Designing a minibinder for a cyanobacterial SH3 domain-containing protein

The target is an SH3 domain-containing protein from Cyanobacteriota.

Target sequence: MKRQTLHPFLTTTLATILFGLTATRLLADPISITSDFSAPVTRSGQSGGAVDSNDCGFVPSAPQEVIQVSERMNYLRMSVESEGENPTLLVKGPNGRFCILADSGDGASMSGVWMPGTYEVYVGDEQGQNHQYTLRLSTQQ

Starting binder: MENFELEIIEFPDGELFIYAEDDKINIEIVKNGGLYTTILDAKKSSEERVRKQAKQFLEMVKNAQ

Here is the predicted structure of the unmutated complex.
């Protein structure tokens, strides 16, 4: 009578990966911008990725930030600072796709009028590196 | 671009300004009463890089209508 337990036999099935765990994890929590937006919003993450954008450095395959603007903002500043020297902002929004370039020191920034819509933001790196970034949205300089 | 002079480019419904101030290259667009701004480091940005950014920034603003 030498029966051992069989509980250590664990079967890992690849099927459990398919149920949207990566999809839900890839969806950034949106930054919602409404007419009463007054306090700065900051988000942190890692710059760069495996996708060569051709004109905006290396970016991730999914946006790190999603900004939802509910109504026209007469002034909104977006900026990124990075531990690296060459962060970029690749933006896909209601105005189309564009890149904000940066050189070392002050990072990348843009400000002005933001039309209503959804803005997908990729924080890139011109040299294909990965660095910690801080992205800031503010109604003040 | 530390010695960049002011450049003003008019287009049908606005103006693009490129100028140096405090070690920054300012790229500003005035269109339909809106002011749009982006900034590059003057010491580390070539004229080619500034013009590339200005072109992309202008296209973004023009498509905001």
């Amino acid at each position: 009578m030498k029966r051992q337990t069989l509980h250590p036999f664990l079967t890992t099935t690849l099927a459990t990966i398919l149920f949207g765990l990566t999809a839900t994890r890839l969806l950034a929590d949106p930054i919602s911008i409404t007419s009463d937006f007054s306090a700065p919003v900051t988000r942190s993450g890692q710059s760069g990725g495996a996708v060569d954008s051709n004109d905006c450095g290396f970016v991730p395959s999914a946006p790190q930030e999603v900004i939802q603007v509910s109504e026209r903002m007469n002034y909104l500043r977006m900026s990124v600072e990075s531990e690296g020297e060459n962060p970029t902002l690749l933006v896909k929004g209601p105005n189309g796709r564009f890149c904000i370039l940066a050189d070392s020191g002050d990072g990348a920034s843009m400000s002005g009028v933001w039309m209503p819509g959804t803005y997908e933001v990729y924080v890139g790196d011109e040299q294909g590196q990965n660095h910690q970034y801080t992205l800031r949205l503010s109604t003040q300089q | 671009m530390e010695n960049f002079e002011l450049e003003i480019i008019e287009f049908p419904d606005g103006e693009l300004f490129i100028y140096a101030e405090d070690d920054k290259i300012n790229i500003e667009i005035v269109k339909n009463g809106g002011l749009y701004t982006t900034i590059l480091d003057a010491k580390k940005s070539s004229e080619e890089r500034v013009r590339k950014q200005a072109k992309q920034f202008l296209e973004m603003v023009k498509n905001a209508q």

Every structure here is modelled, and every effect on binding is an estimate that no experiment has checked.

Problem: The binder's Y36 rests on target V113, while its R49 forms salt bridges with target D103 and E126. What does Y36→H/R49→Y do?

Solution: Predicted affinity decreases, and the model finds no reliable placement. Tyrosine lacks arginine's charge, so losing the salt bridges may contribute.

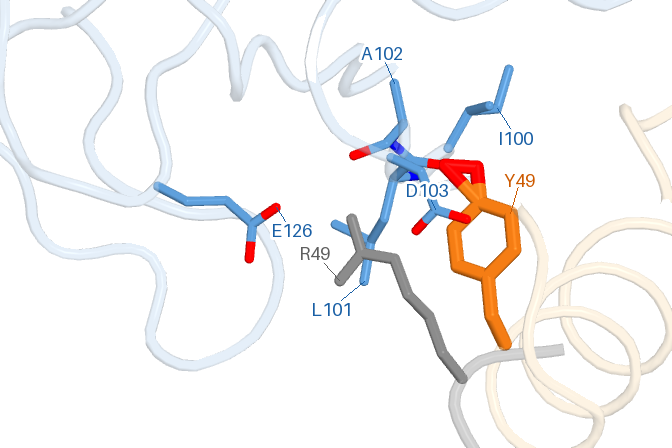
R49→Y near target L101, D103 and E126, with old side chains gray, new ones orange and target residues blue. Only one of the repeated predictions is pictured each time, with dashes for its possible hydrogen bonds; the text follows the consensus of the predictions, so the two can differ.

Problem: T37 pairs backbones with target S111, Q53 hydrogen-bonds to the backbone of target C99 and L101, and N63 touches target N95. How does T37→E/Q53→W/N63→L fare?

Solution: It comes out behind in the prediction, with an uncertain pose. Tryptophan may be too bulky to take over glutamine's bonds.

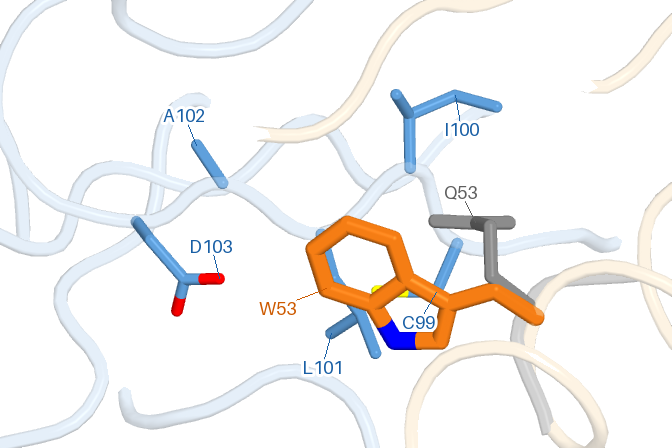
Q53→W, overlaid on the earlier pose, near target C99, I100 and L101.

Problem: R49 also bonds to target A102's backbone, and N63 lies against target N95. What about R49→Q/N63→S?

Solution: The pair is predicted to be harmful and leaves the placement unclear. Glutamine can hydrogen-bond, but may be a poor substitute for a positive charge beside target acids.

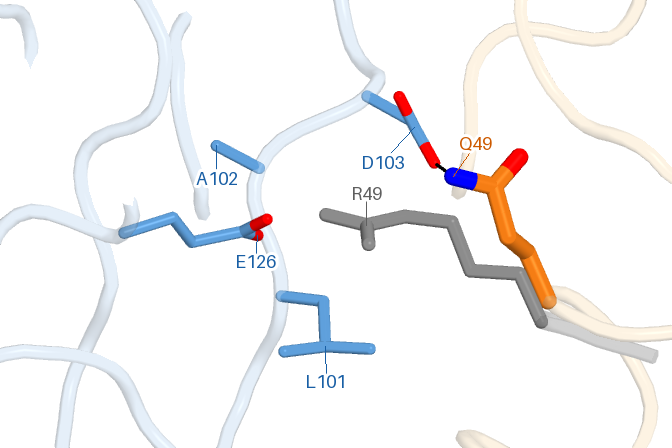
R49→Q near target L101, A102, D103 and E126.

Problem: K52 bonds to target D55's backbone, Q53 lies on target I100 and L101, and N63 meets target N95. What follows from K52→E/Q53→M/N63→S?

Solution: The modelled interaction gets weaker, with no dependable pose. Glutamate may be repelled by target D55, and methionine cannot reproduce glutamine's hydrogen bonds.

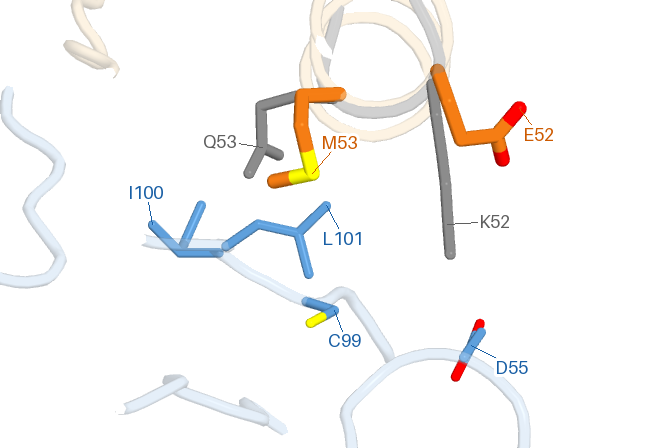
Q53→M and K52→E, overlaid on the earlier pose, near target D55, C99, I100 and L101.

Problem: On the binder's fourth strand, L35 grazes target S111, G112 and V113, and Y36 rests on that valine. What does L35→Y/Y36→M bring?

Solution: Predicted affinity increases greatly, making this the current lead. Y35 covers target G112 and V113 and pairs backbones with the latter, while M36 reaches target F98, M110 and S111. Longer strand pairing and extra hydrophobic contact probably work together.

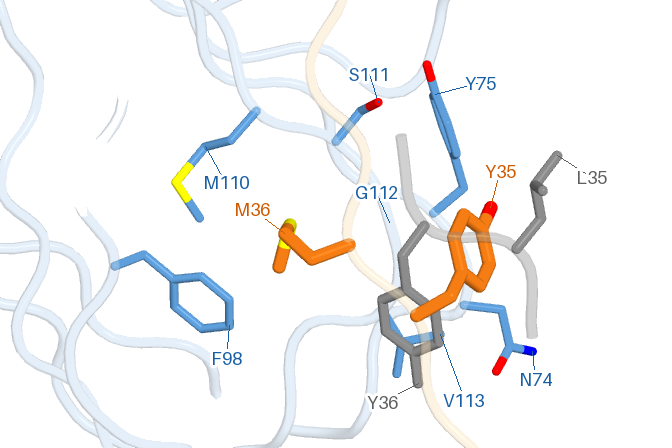
L35→Y and Y36→M near target F98, M110, S111, G112 and V113.

Problem: T38 touches target I100 and bonds to target S109's backbone, I39 brushes that serine, and K44 forms a salt bridge with target D106. How does T38→D/I39→Q/K44→N compare?

Solution: It is predicted to bind far worse than the current lead, and cannot be placed reliably. Aspartate beside a hydrophobic residue and the loss of lysine's charge are both plausible costs.

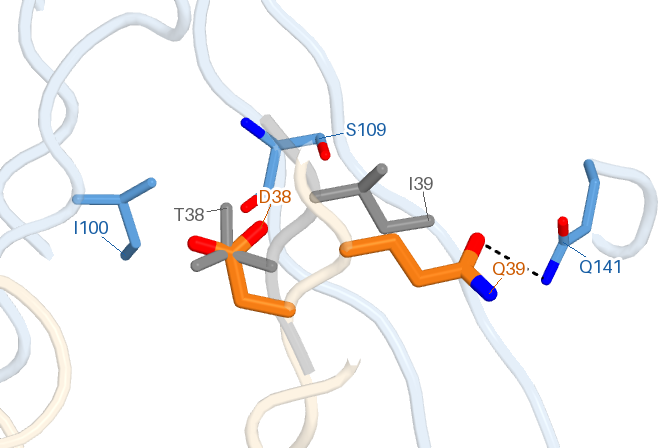
T38→D and I39→Q near target I100 and S109.

Problem: T37 pairs with target S111, and K52 now lies on target L101 and forms a salt bridge with target E126. What happens with T37→S/K52→H?

Solution: The modelled interaction gets much weaker. S37 keeps the pairing and adds hydrogen bonds to target S111. H52 stays on target L101 but loses the salt bridge, perhaps the greater cost.

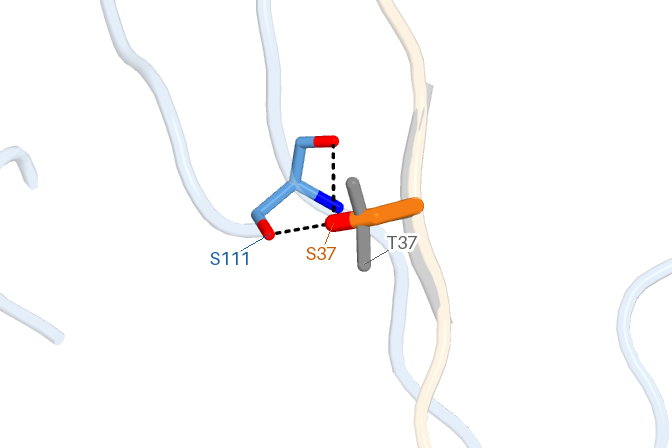
T37→S beside target S111.

Problem: K52 reaches target E126, and F57 sits on target F98 and I100. What is the effect of K52→E/F57→N?

Solution: This variant falls far behind in the prediction, without a trustworthy pose. It plausibly suffers twice, setting acid against acid and a polar group against a hydrophobic patch.

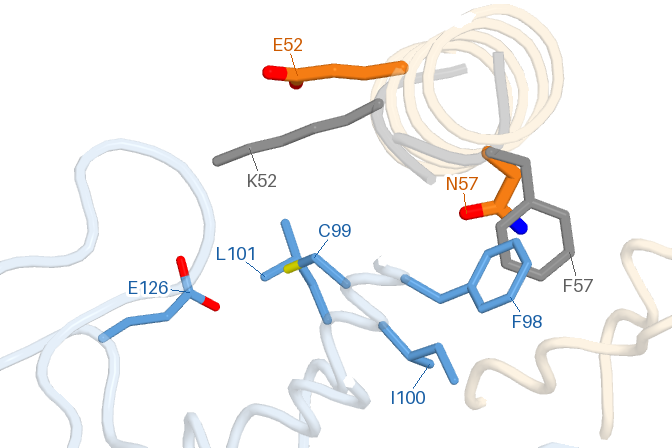
F57→N and K52→E near target F98, I100, L101 and E126.

Problem: I29 skims target F98, while D41 and S45 hydrogen-bond to target D103, and D41 lies near the like-charged target D106. What does I29→L/D41→Y/S45→P do?

Solution: Predicted affinity decreases sharply. L29 makes no lasting contact, and Y41 and P45 touch target D103 without bonding to it. The lost bonds seem to outweigh any relief from repulsion.

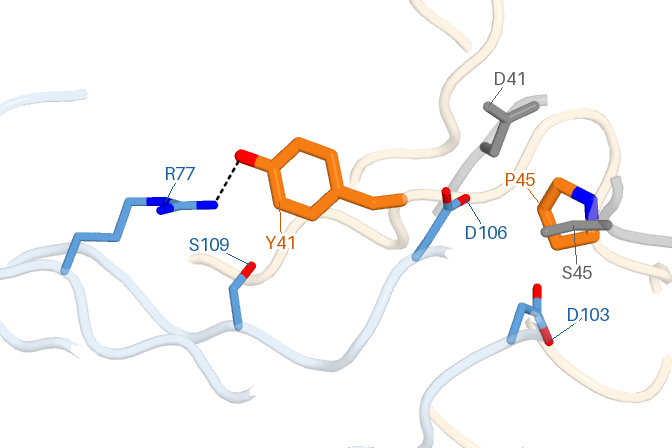
D41→Y and S45→P near target D103, D106 and S109.

Problem: M36 contacts target F98, M110 and S111, while L40 and D41 hold target D103. How does M36→L/L40→N/D41→Y perform?

Solution: It is predicted to be very harmful. The binder shifts, moving L36 to target N95, N40 to target S111 and Y41 to target L101. Positions 35 and 37 lose their backbone pairing, suggesting that the strand has slipped.

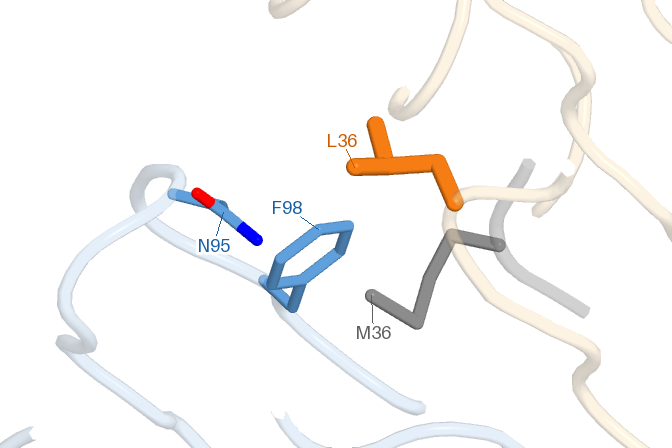
M36→L near target N95 and F98, with the old binder overlaid on the new pose.

Problem: Y35 covers target G112 and V113, M36 reaches target F98 and M110, and T37 pairs with target S111. What comes of Y35→L/M36→W/T37→K?

Solution: The variant is predicted to bind worse. Backbone pairing survives, and W36 meets target N95, M110 and W114. That may not repay the lost packing at 35 and S45's lost bond to target D103.

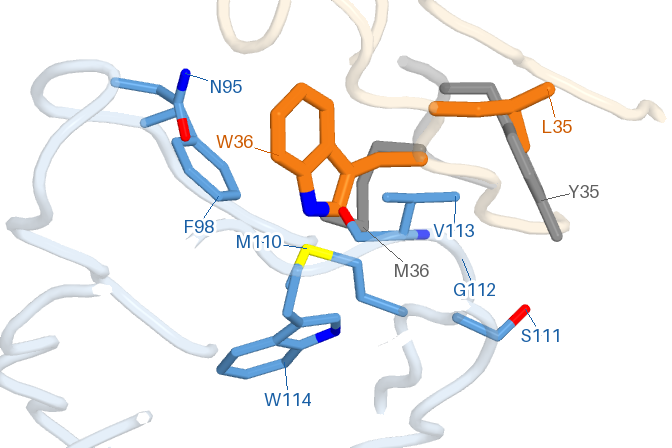
M36→W and Y35→L near target N95, F98, M110, V113 and W114.

Problem: M36 lies on target F98, D41 bonds to target D103, and R49 reaches target E126. What about M36→L/D41→L/R49→E?

Solution: The modelled interaction gets far weaker, and the binder sits differently. L36 loses contact, L41 only grazes the target, and E49 ends up near target D55. Reversing the charge likely disfavors this acidic surface.

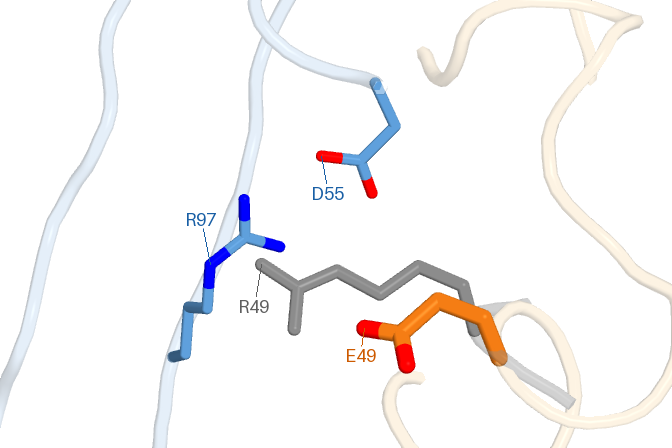
R49→E near target D55 and R97, with the old binder overlaid on the new pose.

Problem: On the binder's helix, Q56 touches target D55, C99 and L101, while A64 has no stable partner. What does Q56→Y/A64→M change?

Solution: The pair comes out ahead in the prediction and becomes the current lead. Y56 keeps glutamine's contacts, including a hydrogen bond to target D55's backbone, and M64 reaches target N95. Either larger side chain could help by burying more surface.

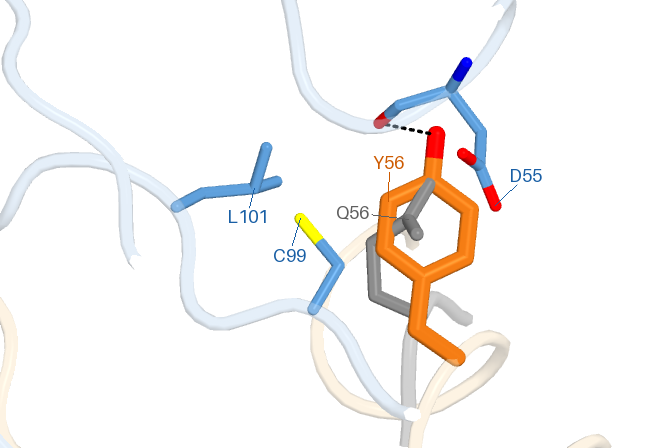
Q56→Y near target D55, C99 and L101.

Problem: K44 brushes target S104, R49 holds target A102 and E126, and Y56 bonds to target D55. How does K44→N/R49→L/Y56→W fare?

Solution: Predicted affinity decreases steeply. N44 changes little, L49 rests on target L101 and D103, and W56 adds contact with target F98. The polar bonds at 49 and 56 vanish, and packing apparently cannot compensate.

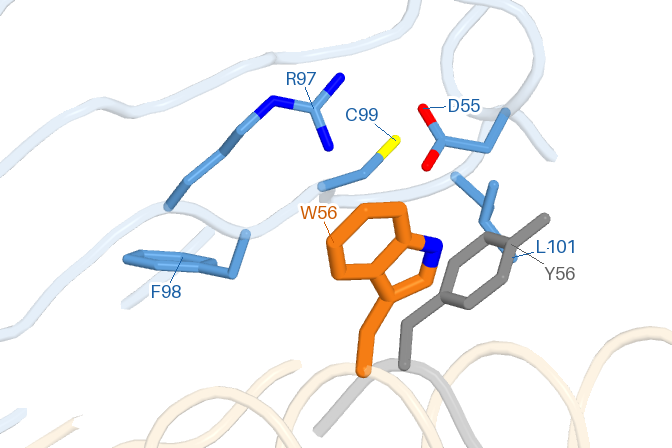
Y56→W near target D55, F98, C99 and L101.

Problem: Y35 covers target G112 and V113, M36 touches target F98 and M110, and T37 pairs with target S111. What results from Y35→L/M36→Y/T37→S?

Solution: It is predicted to be helpful and becomes the current lead, restoring the starting residues at 35 and 36. The binder shifts: Y36 takes over target G112 and V113, S37 keeps the pairing, and M60 gains target I100 and M110. With M64 now against target F98, W114 and Y119, the helix may be supplying the hydrophobic contact that M36 provided.

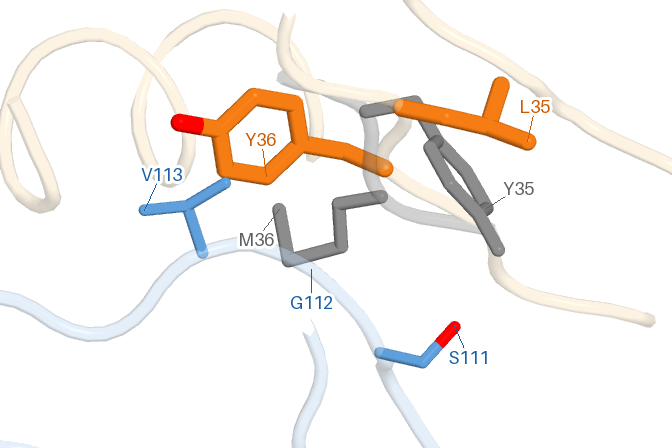
Y35→L and M36→Y near target S111, G112 and V113, with the old binder overlaid on the new pose.

Problem: S37 pairs with target S111, N63 touches target G96 and bonds to target R97's backbone, and M64 meets target F98, W114 and Y119. What does S37→T/N63→E/M64→A do?

Solution: It comes out far behind in the prediction. T37 still pairs, but E63 and A64 lose contact and the pose moves. Alanine is probably too short to reach the aromatic cluster.

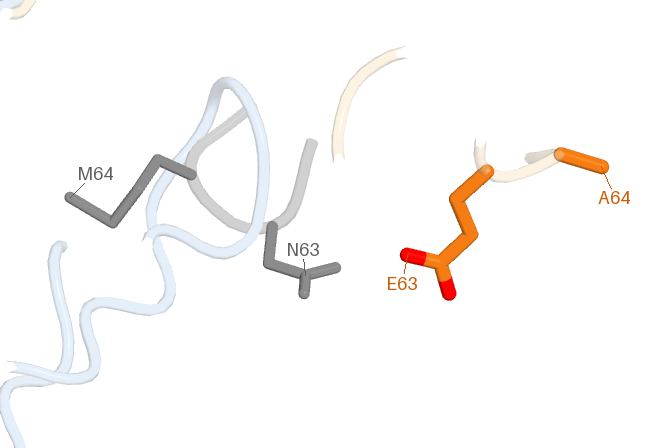
M64→A and N63→E, with the old binder overlaid on the new pose and no target residue close enough to draw.

Problem: I39 skims target D103 and S109, L40 rests on that aspartate, and M64 lies against the target's aromatic cluster. How about I39→K/L40→Q/M64→L?

Solution: The variant is predicted to bind much worse. In a shifted pose, K39 grazes target D103, Q40 bonds to target A102's backbone, and L64 touches only target G96. Branched leucine may lack methionine's reach and flexibility.

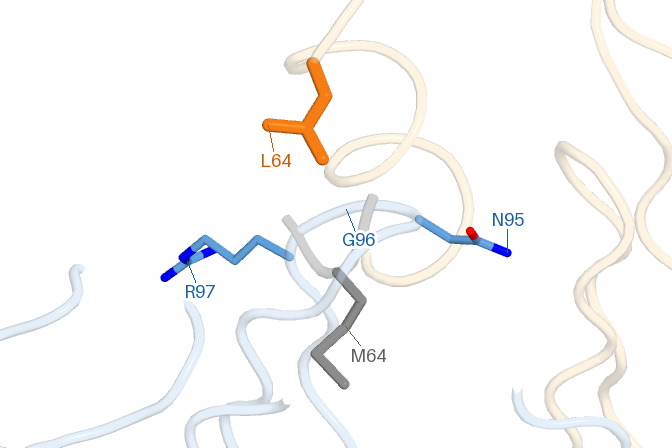
M64→L near target N95, G96 and R97, with the old binder overlaid on the new pose.

Problem: L6 and E15 have no steady target partners, while N63 contacts target G96 and R97. What follows from L6→P/E15→K/N63→A?

Solution: The modelled interaction gets stronger, and these replacements are kept. P6 and K15 stay off the interface, while A63 gives up a hydrogen bond and settles on target G96 and F98. Alanine may fit snugly and steady the helix, though the distant replacements could also contribute.

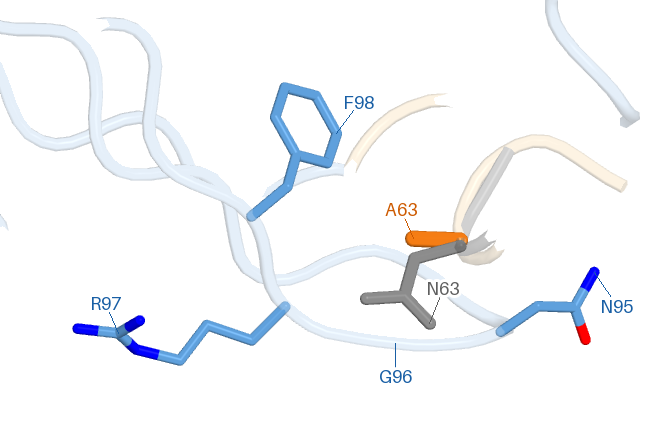
N63→A near target G96, R97 and F98.

This design is the best overall, predicted to bind far better than the start through a confidently modelled interface. It carries L6→P/E15→K/T37→S/Q56→Y/N63→A/A64→M.

Final binder: MENFEPEIIEFPDGKLFIYAEDDKINIEIVKNGGLYSTILDAKKSSEERVRKQAKYFLEMVKAMQ

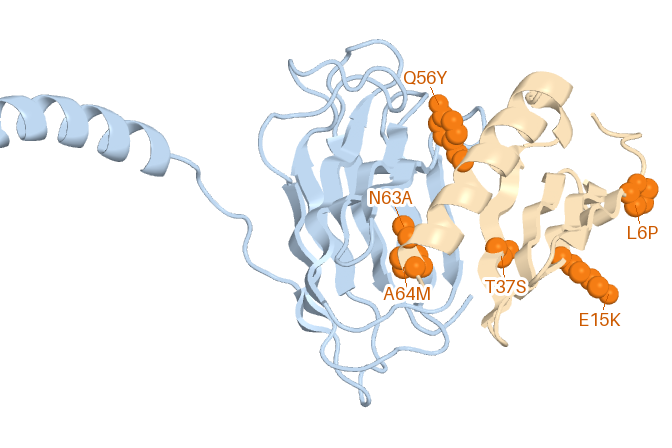
The final complex, with the target pale blue, the binder pale orange and side chains changed from the start as orange spheres.

Because replacements were tested in groups, lessons about single positions remain inferences. The predictions favor a binder strand that pairs with target S111 and D103 through positions 37 and 41, with a tyrosine covering target G112 and V113 and T38 bonding to target S109.

Along the helix, they favor positive side chains at 49 and 52, with R49 reaching target E126, and hydrogen-bonding Q53 and Y56 against target L101 and D55. Hydrophobic F57, M60 and M64 cover target F98, I100, M110, W114 and Y119, with small A63 alongside. The predictions argue against acids at 49 or 52, uncharged replacements for R49, a polar residue at 57, shorter side chains at 64, and changes at 40 and 41 that unsettle the strand.